Designing a minibinder against a viral PD-(D/E)XK nuclease superfamily protein

An exposed β-strand poses a chemical problem: its backbone needs hydrogen-bond partners, while the side chains around it mix oily surface with charge. This site, on a PD-(D/E)XK nuclease superfamily protein from a viral metagenome, offers such a strand, flanked by a helix and polar loops. Nothing here has been made or assayed, and all structures and binding effects are predictions.

Target: MIKIPHPVGGYKNKAGKRVPGVTTIIGRFKDSGGLLYWACEQGKAIERGEISNLYDKRDAAGDAGTLAHALVEAHINGFPLPPTPDSDIGKQAQQGFQNFLNWFSMSNLKVAFTEIEAVSEEYQFGGCNDLILETEKGLAIGDIKTSNAIYPDYLIQISAYNQLWNEHNPTKPLTGGFHLLRFSKEHADFTHHYWSELDDAFEQFKLFRKAYDIDKLLKKRV

Starting binder: EKYPFSVSIIPLEGGEALVKVDIYGKGKEPTRTTVFTTKDPEIVRKLLNAKTKEEVEEVLEEVRK

The two are predicted to dock like this:
């Protein structure tokens, strides 16, 4: 499944003014330590002739988690499942996808909405949330990640998506908490994470939102 | 309830799940971590739909029996 790119022209508020997206804001200030380590390992692999560039097919070919993630996205959107290679990686991805299907059935969670795009007039940012889940206690934020860990950035991100929904749905706010569905990269190991509340994550997002504007101003001064 | 909890679940073969529950304190630091396995989908459902740490603690007591 090819991920649909961010809309041309970005997000616009009611006044027609452009506002930054959730991931753009977070990416400006996120901890880059893991990215630096990854970049160093990619450089070593290039030097050893194992790949030819930073984004070579070694990551795609050796990344069962990304394939499993694509299968889940196709499934929840009702699209035909993409083919997987006839390989150990493809088999791991299919197993990860089957583990997700079994879990999702057992958990009694349902997909309510996907790809929900909105703009916060209150905080002047936009975003596109992957998933809203239907739970026994009401609607909940969901998100799907391919990663070897749960990073604090993920909590900040889904807390911002929670604001987008609640601002536009004040009579039916999200009450089902915060759900993160994760596939590990190498083996597509599936895990489900739930937080009952992420208020301090949203406080951090608000600080980043303010810092984003100051950062843009300072960039014009050099 | 102002001080939350979190639940992490690893589905295992045979319908079993490995569950980790973190209950947080006043400063939102983890004060109690409980890890267990269960085949009972009701335990999983209760945890994923819990809103208070009291509800979570009731589930954990049920598991201990």
């Amino acid at each position: 499944m090819i991920k649909i790119p961010h809309p041309v022209g970005g997000y616009k508020n009611k006044a027609g003014k452009r506002v930054p997206g959730v991931t753009t804001i977070i990416g400006r200030f996120k901890d880059s330590g893991g990215l630096l380590y990854w970049a160093c390992e990619q450089g070593k692999a290039i030097e050893r002739g194992e790949i030819s560039n930073l984004y070579d097919k070694r990551d795609a070919a050796g990344d069962a988690g990304t394939l499993a993630h694509a299968l889940v996205e196709a499934h929840i959107n009702g699209f035909p499942l993409p083919p997987t290679p006839d390989s150990d990686i493809g088999k791991q991805a299919q197993q990860g996808f089957q583990n997700f299907l079994n879990w999702f059935s057992m958990s009694n969670l349902k997909v309510a909405f996907t790809e929900i795009e909105a703009v916060s007039e209150e905080y002047q940012f936009g975003g596109c949330n992957d998933l809203i889940l239907e739970t026994e206690k009401g609607l909940a934020i969901g998100d799907i990640k391919t990663s070897n860990a749960i990073y604090p950035d993920y909590l900040i991100q889904i807390s911002a998506y929670n604001q987008l929904w609640n601002e536009h749905n004040p009579t039916k706010p999200l009450t089902g908490g915060f759900h993160l569905l994760r596939f590990s990269k190498e083996h597509a190991d599936f895990t489900h994470h739930y937080w009952s509340e992420l208020d301090d994550a949203f406080e951090q997002f608000k600080l980043f939102r303010k810092a984003y504007d100051i950062d843009k101003l300072l960039k014009k001064r050099v | 309830e102002k001080y939350p909890f979190s639940v992490s679940i690893i589905p295992l073969e045979g319908g079993e799940a490995l569950v980790k529950v973190d209950i947080y304190g006043k400063g939102k630091e983890p004060t109690r971590t409980t890890v267990f396995t269960t085949k009972d989908p009701e335990i999983v459902r209760k945890l994923l739909n819990a809103k208070t740490k009291e509800e979570v603690e009731e589930v954990l007591e049920e598991v201990r029996k």

The binder has 65 residues, so higher numbers always belong to the target. Its first strand pairs with the target's backbone at H192, Y194 and S196, while its first helix lies against W103, E136 and K137. Each variant is built on, and compared with, the incumbent, the best design so far.

The variant K28→Q/R45→E has a neutral predicted effect. Binder K28, in a loop, loses its salt bridge with E197, and position 45, in the first helix, loses its own with E136. Neither new residue keeps steady contact. The binder adopts another pose, so the tie does not show that these bridges are dispensable in the original one.

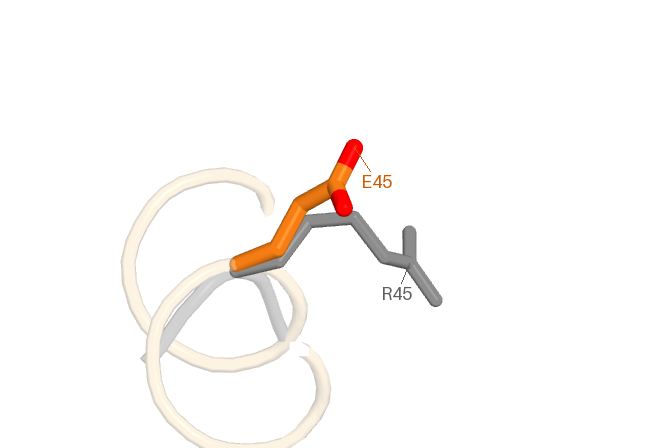
R45→E, with the old binder laid onto the new pose and no target residue near enough to draw; close-ups show old side chains gray, new ones orange and target residues blue. These views use one predicted model apiece and draw its polar contacts as dashes; the discussion ignores those that don't recur across predictions.

V44→T/E55→Y is computed to be unfavorable. In the incumbent, V44 of the first helix rests on W103, and E55 of the second grazes K137. The variant has no reliable pose. A hydroxyl may suit the tryptophan contact poorly, but either substitution could be responsible.

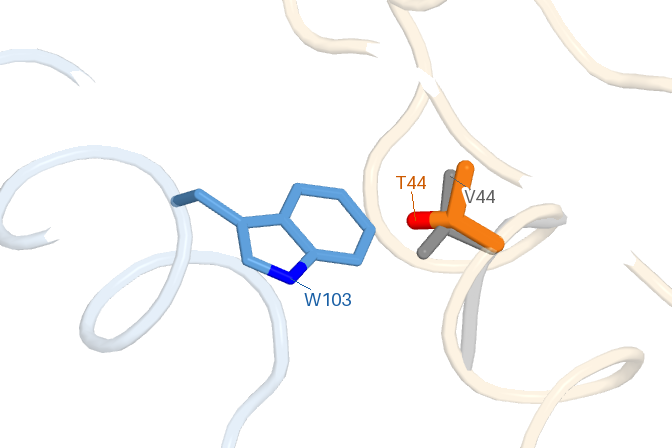
V44→T beside target W103, with the variant laid onto the earlier pose.

For S8→K, the predicted effect is negative. This first-strand serine hydrogen-bonds to H193, and with lysine no dependable pose emerges. A long, charged chain may be a poor substitute for a short hydroxyl.

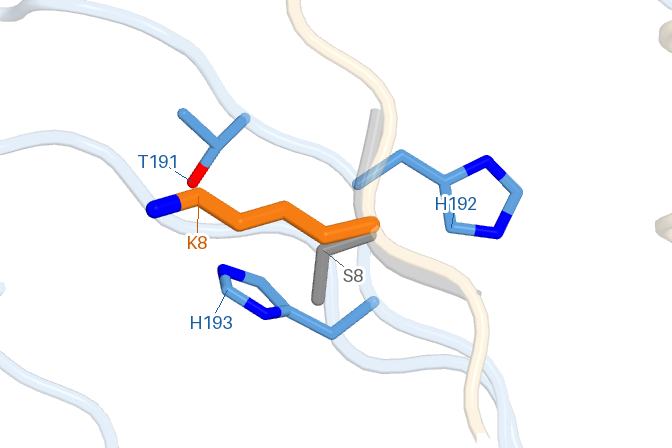
S8→K with target T191, H192 and H193.

S6→Y, on the same strand, makes essentially no computed difference. Serine lies against W195; tyrosine keeps that contact and also packs against and hydrogen-bonds to H193. Meanwhile S8 loses its bond to that histidine, so the gain and loss may cancel.

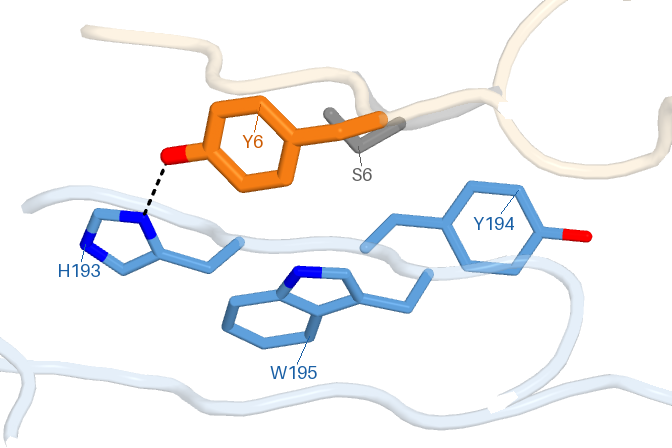
S6→Y with target H193, Y194 and W195.

With S8→Y, the predicted effect is negative. The serine that bonds to H193 is gone, and the binder cannot be placed with confidence. Tyrosine also has a hydroxyl, but probably holds it too far out on a bulky ring.

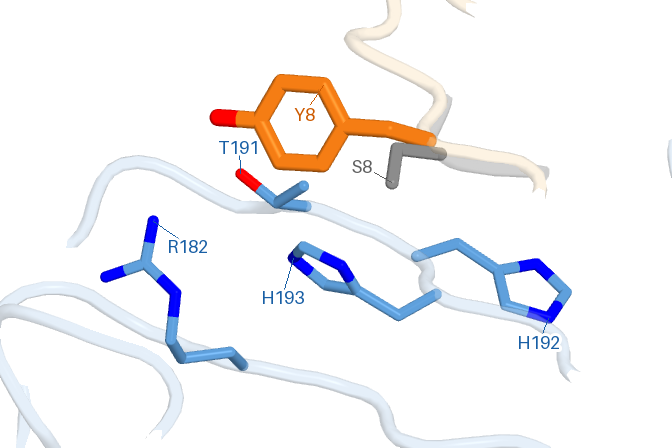
S8→Y with target R182, T191, H192 and H193.

I9→W/N49→D is computed to be strongly unfavorable. In the incumbent, I9 contacts W103 and pairs with the backbone of H192, while helical N49 hydrogen-bonds to the loop at E136 and K137. No trustworthy pose remains. Tryptophan could crowd the site and aspartate could repel E136, but these possibilities are not separated.

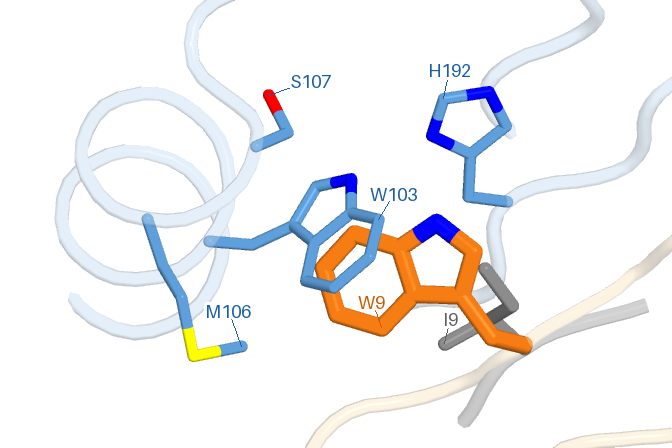
I9→W with target W103, M106, S107 and H192, the variant laid onto the earlier pose.

K51→Q has a positive predicted effect. The lysine, in the loop after the first helix, lies against the target's K137. Glutamine keeps that contact and adds a hydrogen bond to the backbone of T175. The new bond and the removal of a like-charge neighbor plausibly both help. This variant becomes the incumbent.

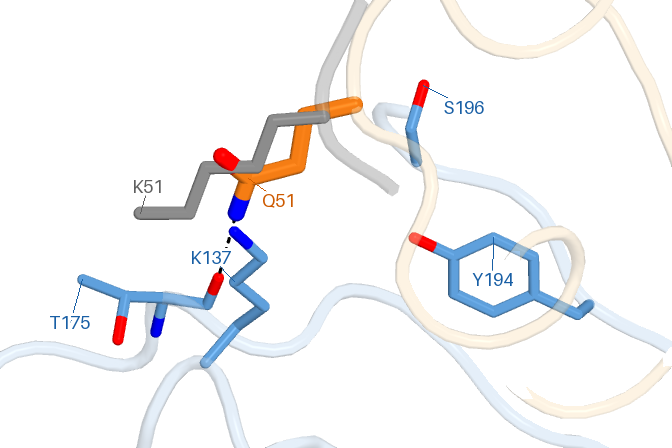
K51→Q with target K137, T175, Y194 and S196.

The predicted effect of S8→K/T37→V is strongly negative. Lysine lies against T191 and H193 without the serine's hydrogen bond. Position 37, on the third strand, has no steady target contact before or after. Lysine's earlier showing makes it a suspect, though valine's share is uncertain.

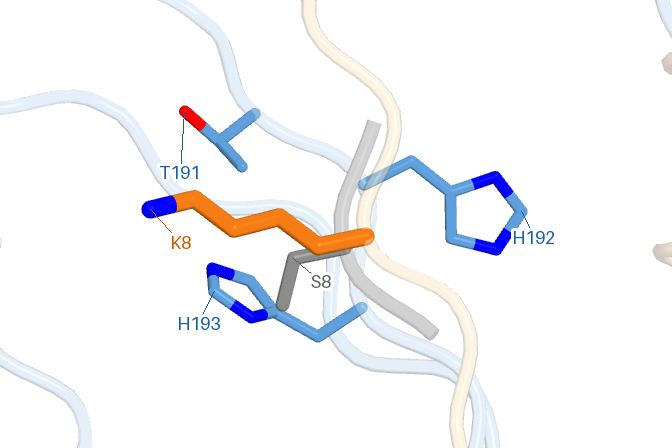
S8→K with target T191, H192 and H193.

I10→M/P11→R is computed to be highly unfavorable. On the first strand, I10 rests on T191 and P11 on W103 and F190. Their replacements only brush these and nearby residues, and binder L48 loses contact with W103. Long, flexible chains seem to fit this patch less snugly, though neither substitution can be singled out.

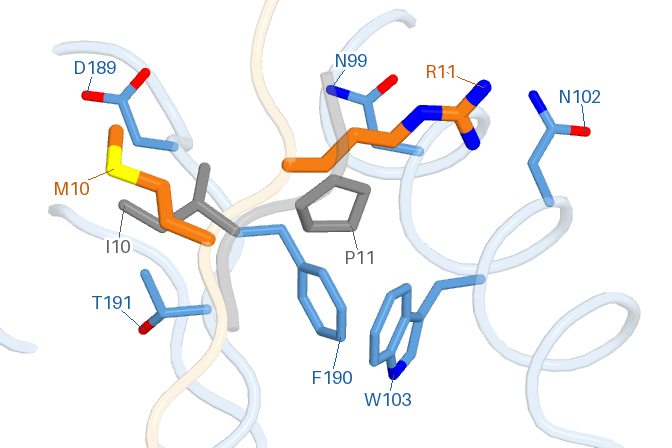
I10→M/P11→R with target N99, N102, W103, D189, F190 and T191.

For R45→H/A50→V, the predicted effect is strongly negative. R45 supplies a salt bridge to E136, and the backbone of loop residue A50 bonds to Y194. The variant has no convincing pose. Histidine, shorter and mostly uncharged, would struggle to keep the bridge, and valine might crowd the loop.

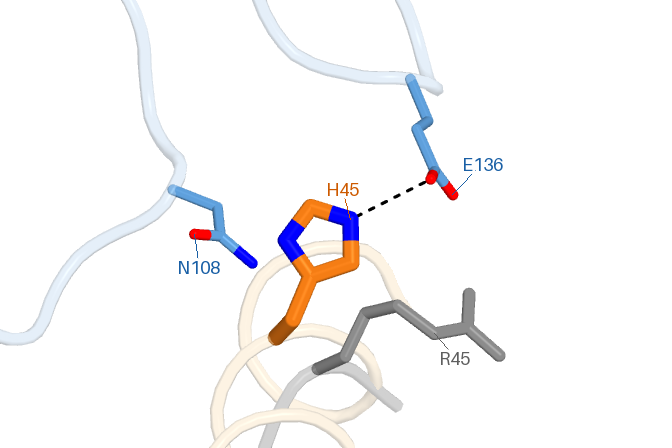
R45→H with target N108 and E136.

G27→D is computed to be unfavorable. Neither residue makes steady target contact from this loop, so the contacts offer no explanation.

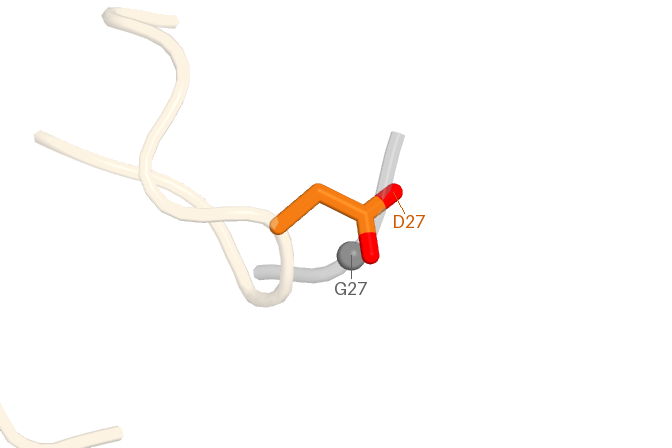
G27→D, with no target residue near enough to draw.

S8→F/L48→E has a large negative predicted effect. The S8 bond to H193 disappears, as does the packing of helical L48 against W103, H192 and Y194. The binder shifts pose, and neither new residue holds a contact. Burying a carboxylate among those rings would be costly, but phenylalanine may also contribute.

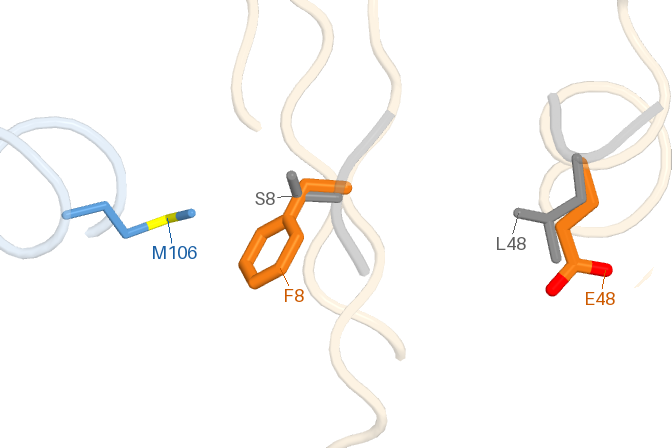
S8→F/L48→E with target M106, the old binder laid onto the new pose.

V7→A/Y24→F is computed to be strongly favorable. Alanine keeps the first strand's backbone bond to Y194 but gives up valine's packing on it. Position 24, on the second strand, has no steady target contact either way. Elsewhere, I9 gains packing on H192 and N49 a bond to the K137 backbone, while L48 leaves W103 and A50 loses its bond to Y194. The smaller side chain may let the binder settle differently, but credit belongs to the pair. Both substitutions join Q51 in the new incumbent.

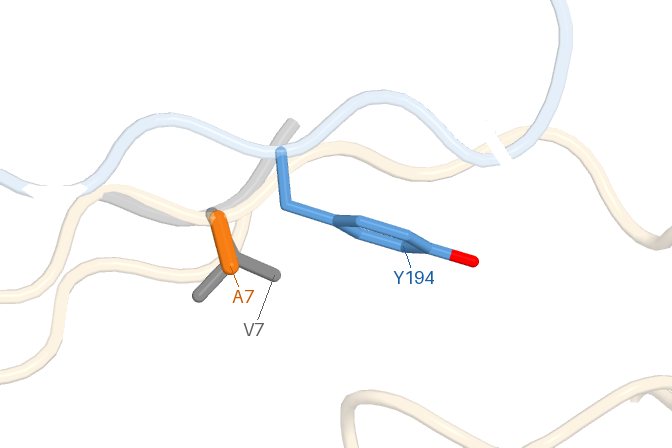
V7→A with target Y194.

On this background, S8→K has a negative predicted effect. The bond to H193 is lost, and in an altered pose lysine lies against D189 and T191, close to the positive R182. Repulsion may contribute here, but loss of the small hydrogen-bonding side chain is what all the position 8 variants share.

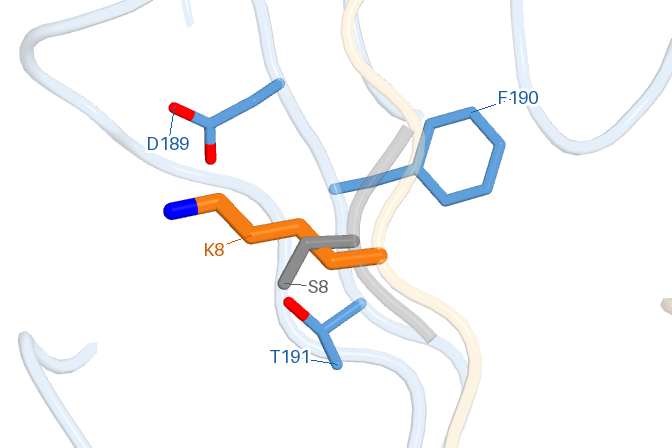
S8→K with target D189, F190 and T191, the old binder laid onto the new pose.

A17→V/G27→D leaves predicted binding about unchanged. Valine reaches W103 from the second strand, where alanine made no steady contact, and position 27 still makes none. The added packing might offset a cost from aspartate, although the background has changed since G27→D was tried alone.

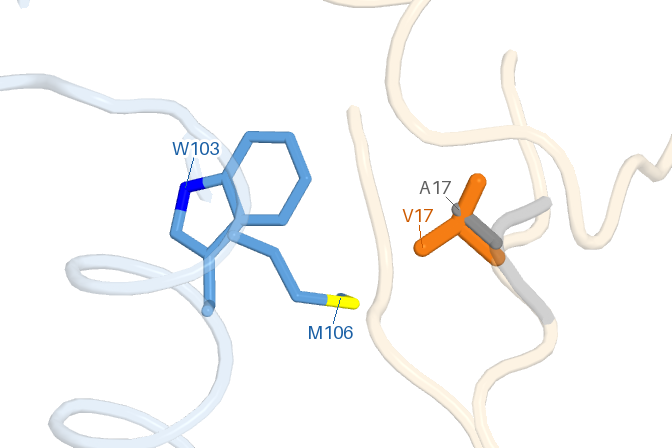
A17→V with target W103 and M106.

K2→N/P11→A is computed to be very unfavorable. Near the binder's N-terminus, position 2 trades its packing and hydrogen bond at T175 for similar contacts at S196. Alanine keeps proline's partners, W103 and F190, adding contact with N99 and a backbone bond to F190. Binder E13 also reaches Q95, and V44 reaches M106 and S107. These gains do not explain the result; losing proline's rigidity or lysine's anchor might.

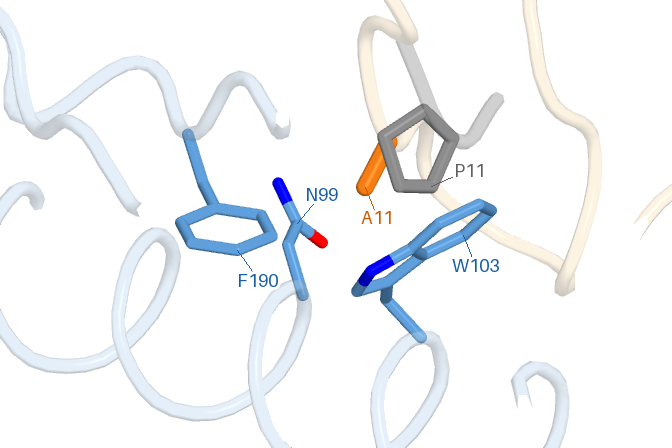
P11→A with target N99, W103 and F190.

The best design overall carries V7→A/Y24→F/K51→Q. It has a confidently modelled interface and is predicted to be far better than the start.

Final binder: EKYPFSASIIPLEGGEALVKVDIFGKGKEPTRTTVFTTKDPEIVRKLLNAQTKEEVEEVLEEVRK

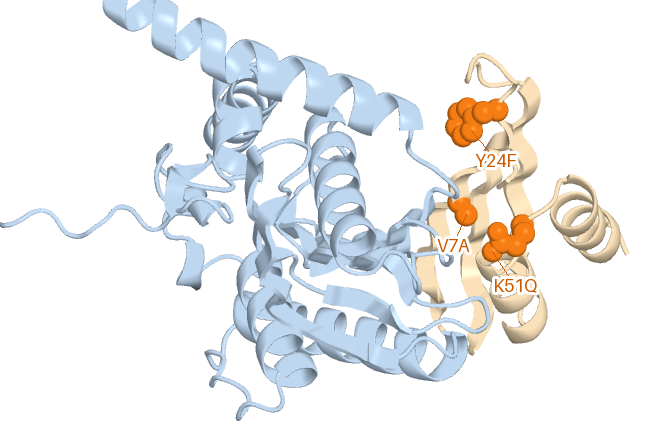
The final complex, with the target pale blue, the binder pale orange and side chains that differ from the start as orange spheres.

The predictions favor a binder that pairs positions 5, 7 and 9 with the target's backbone at S196, Y194 and H192. Along that strand they favor serine at 8, facing H193, and alanine at 7 in combination with phenylalanine at 24. Position 6 tolerates tyrosine. Nonpolar I9, I10, P11, V44 and L48 cover the surface formed by W103, F190, T191, H192 and Y194, though the evidence for keeping each comes from paired substitutions.

At the polar rim, the predictions favor neutral glutamine at 51, beside K137 and bonded to T175. The best design also keeps K2 at T175, N49 on the E136–K137 loop, and salt bridges from R45 to E136 and K28 to E197, whose individual worth is unresolved. The clearest thing to avoid is a long or aromatic side chain at 8. Added bulk or charge against the aromatic patch also looks risky, and extra contacts alone are no assurance of better predicted binding.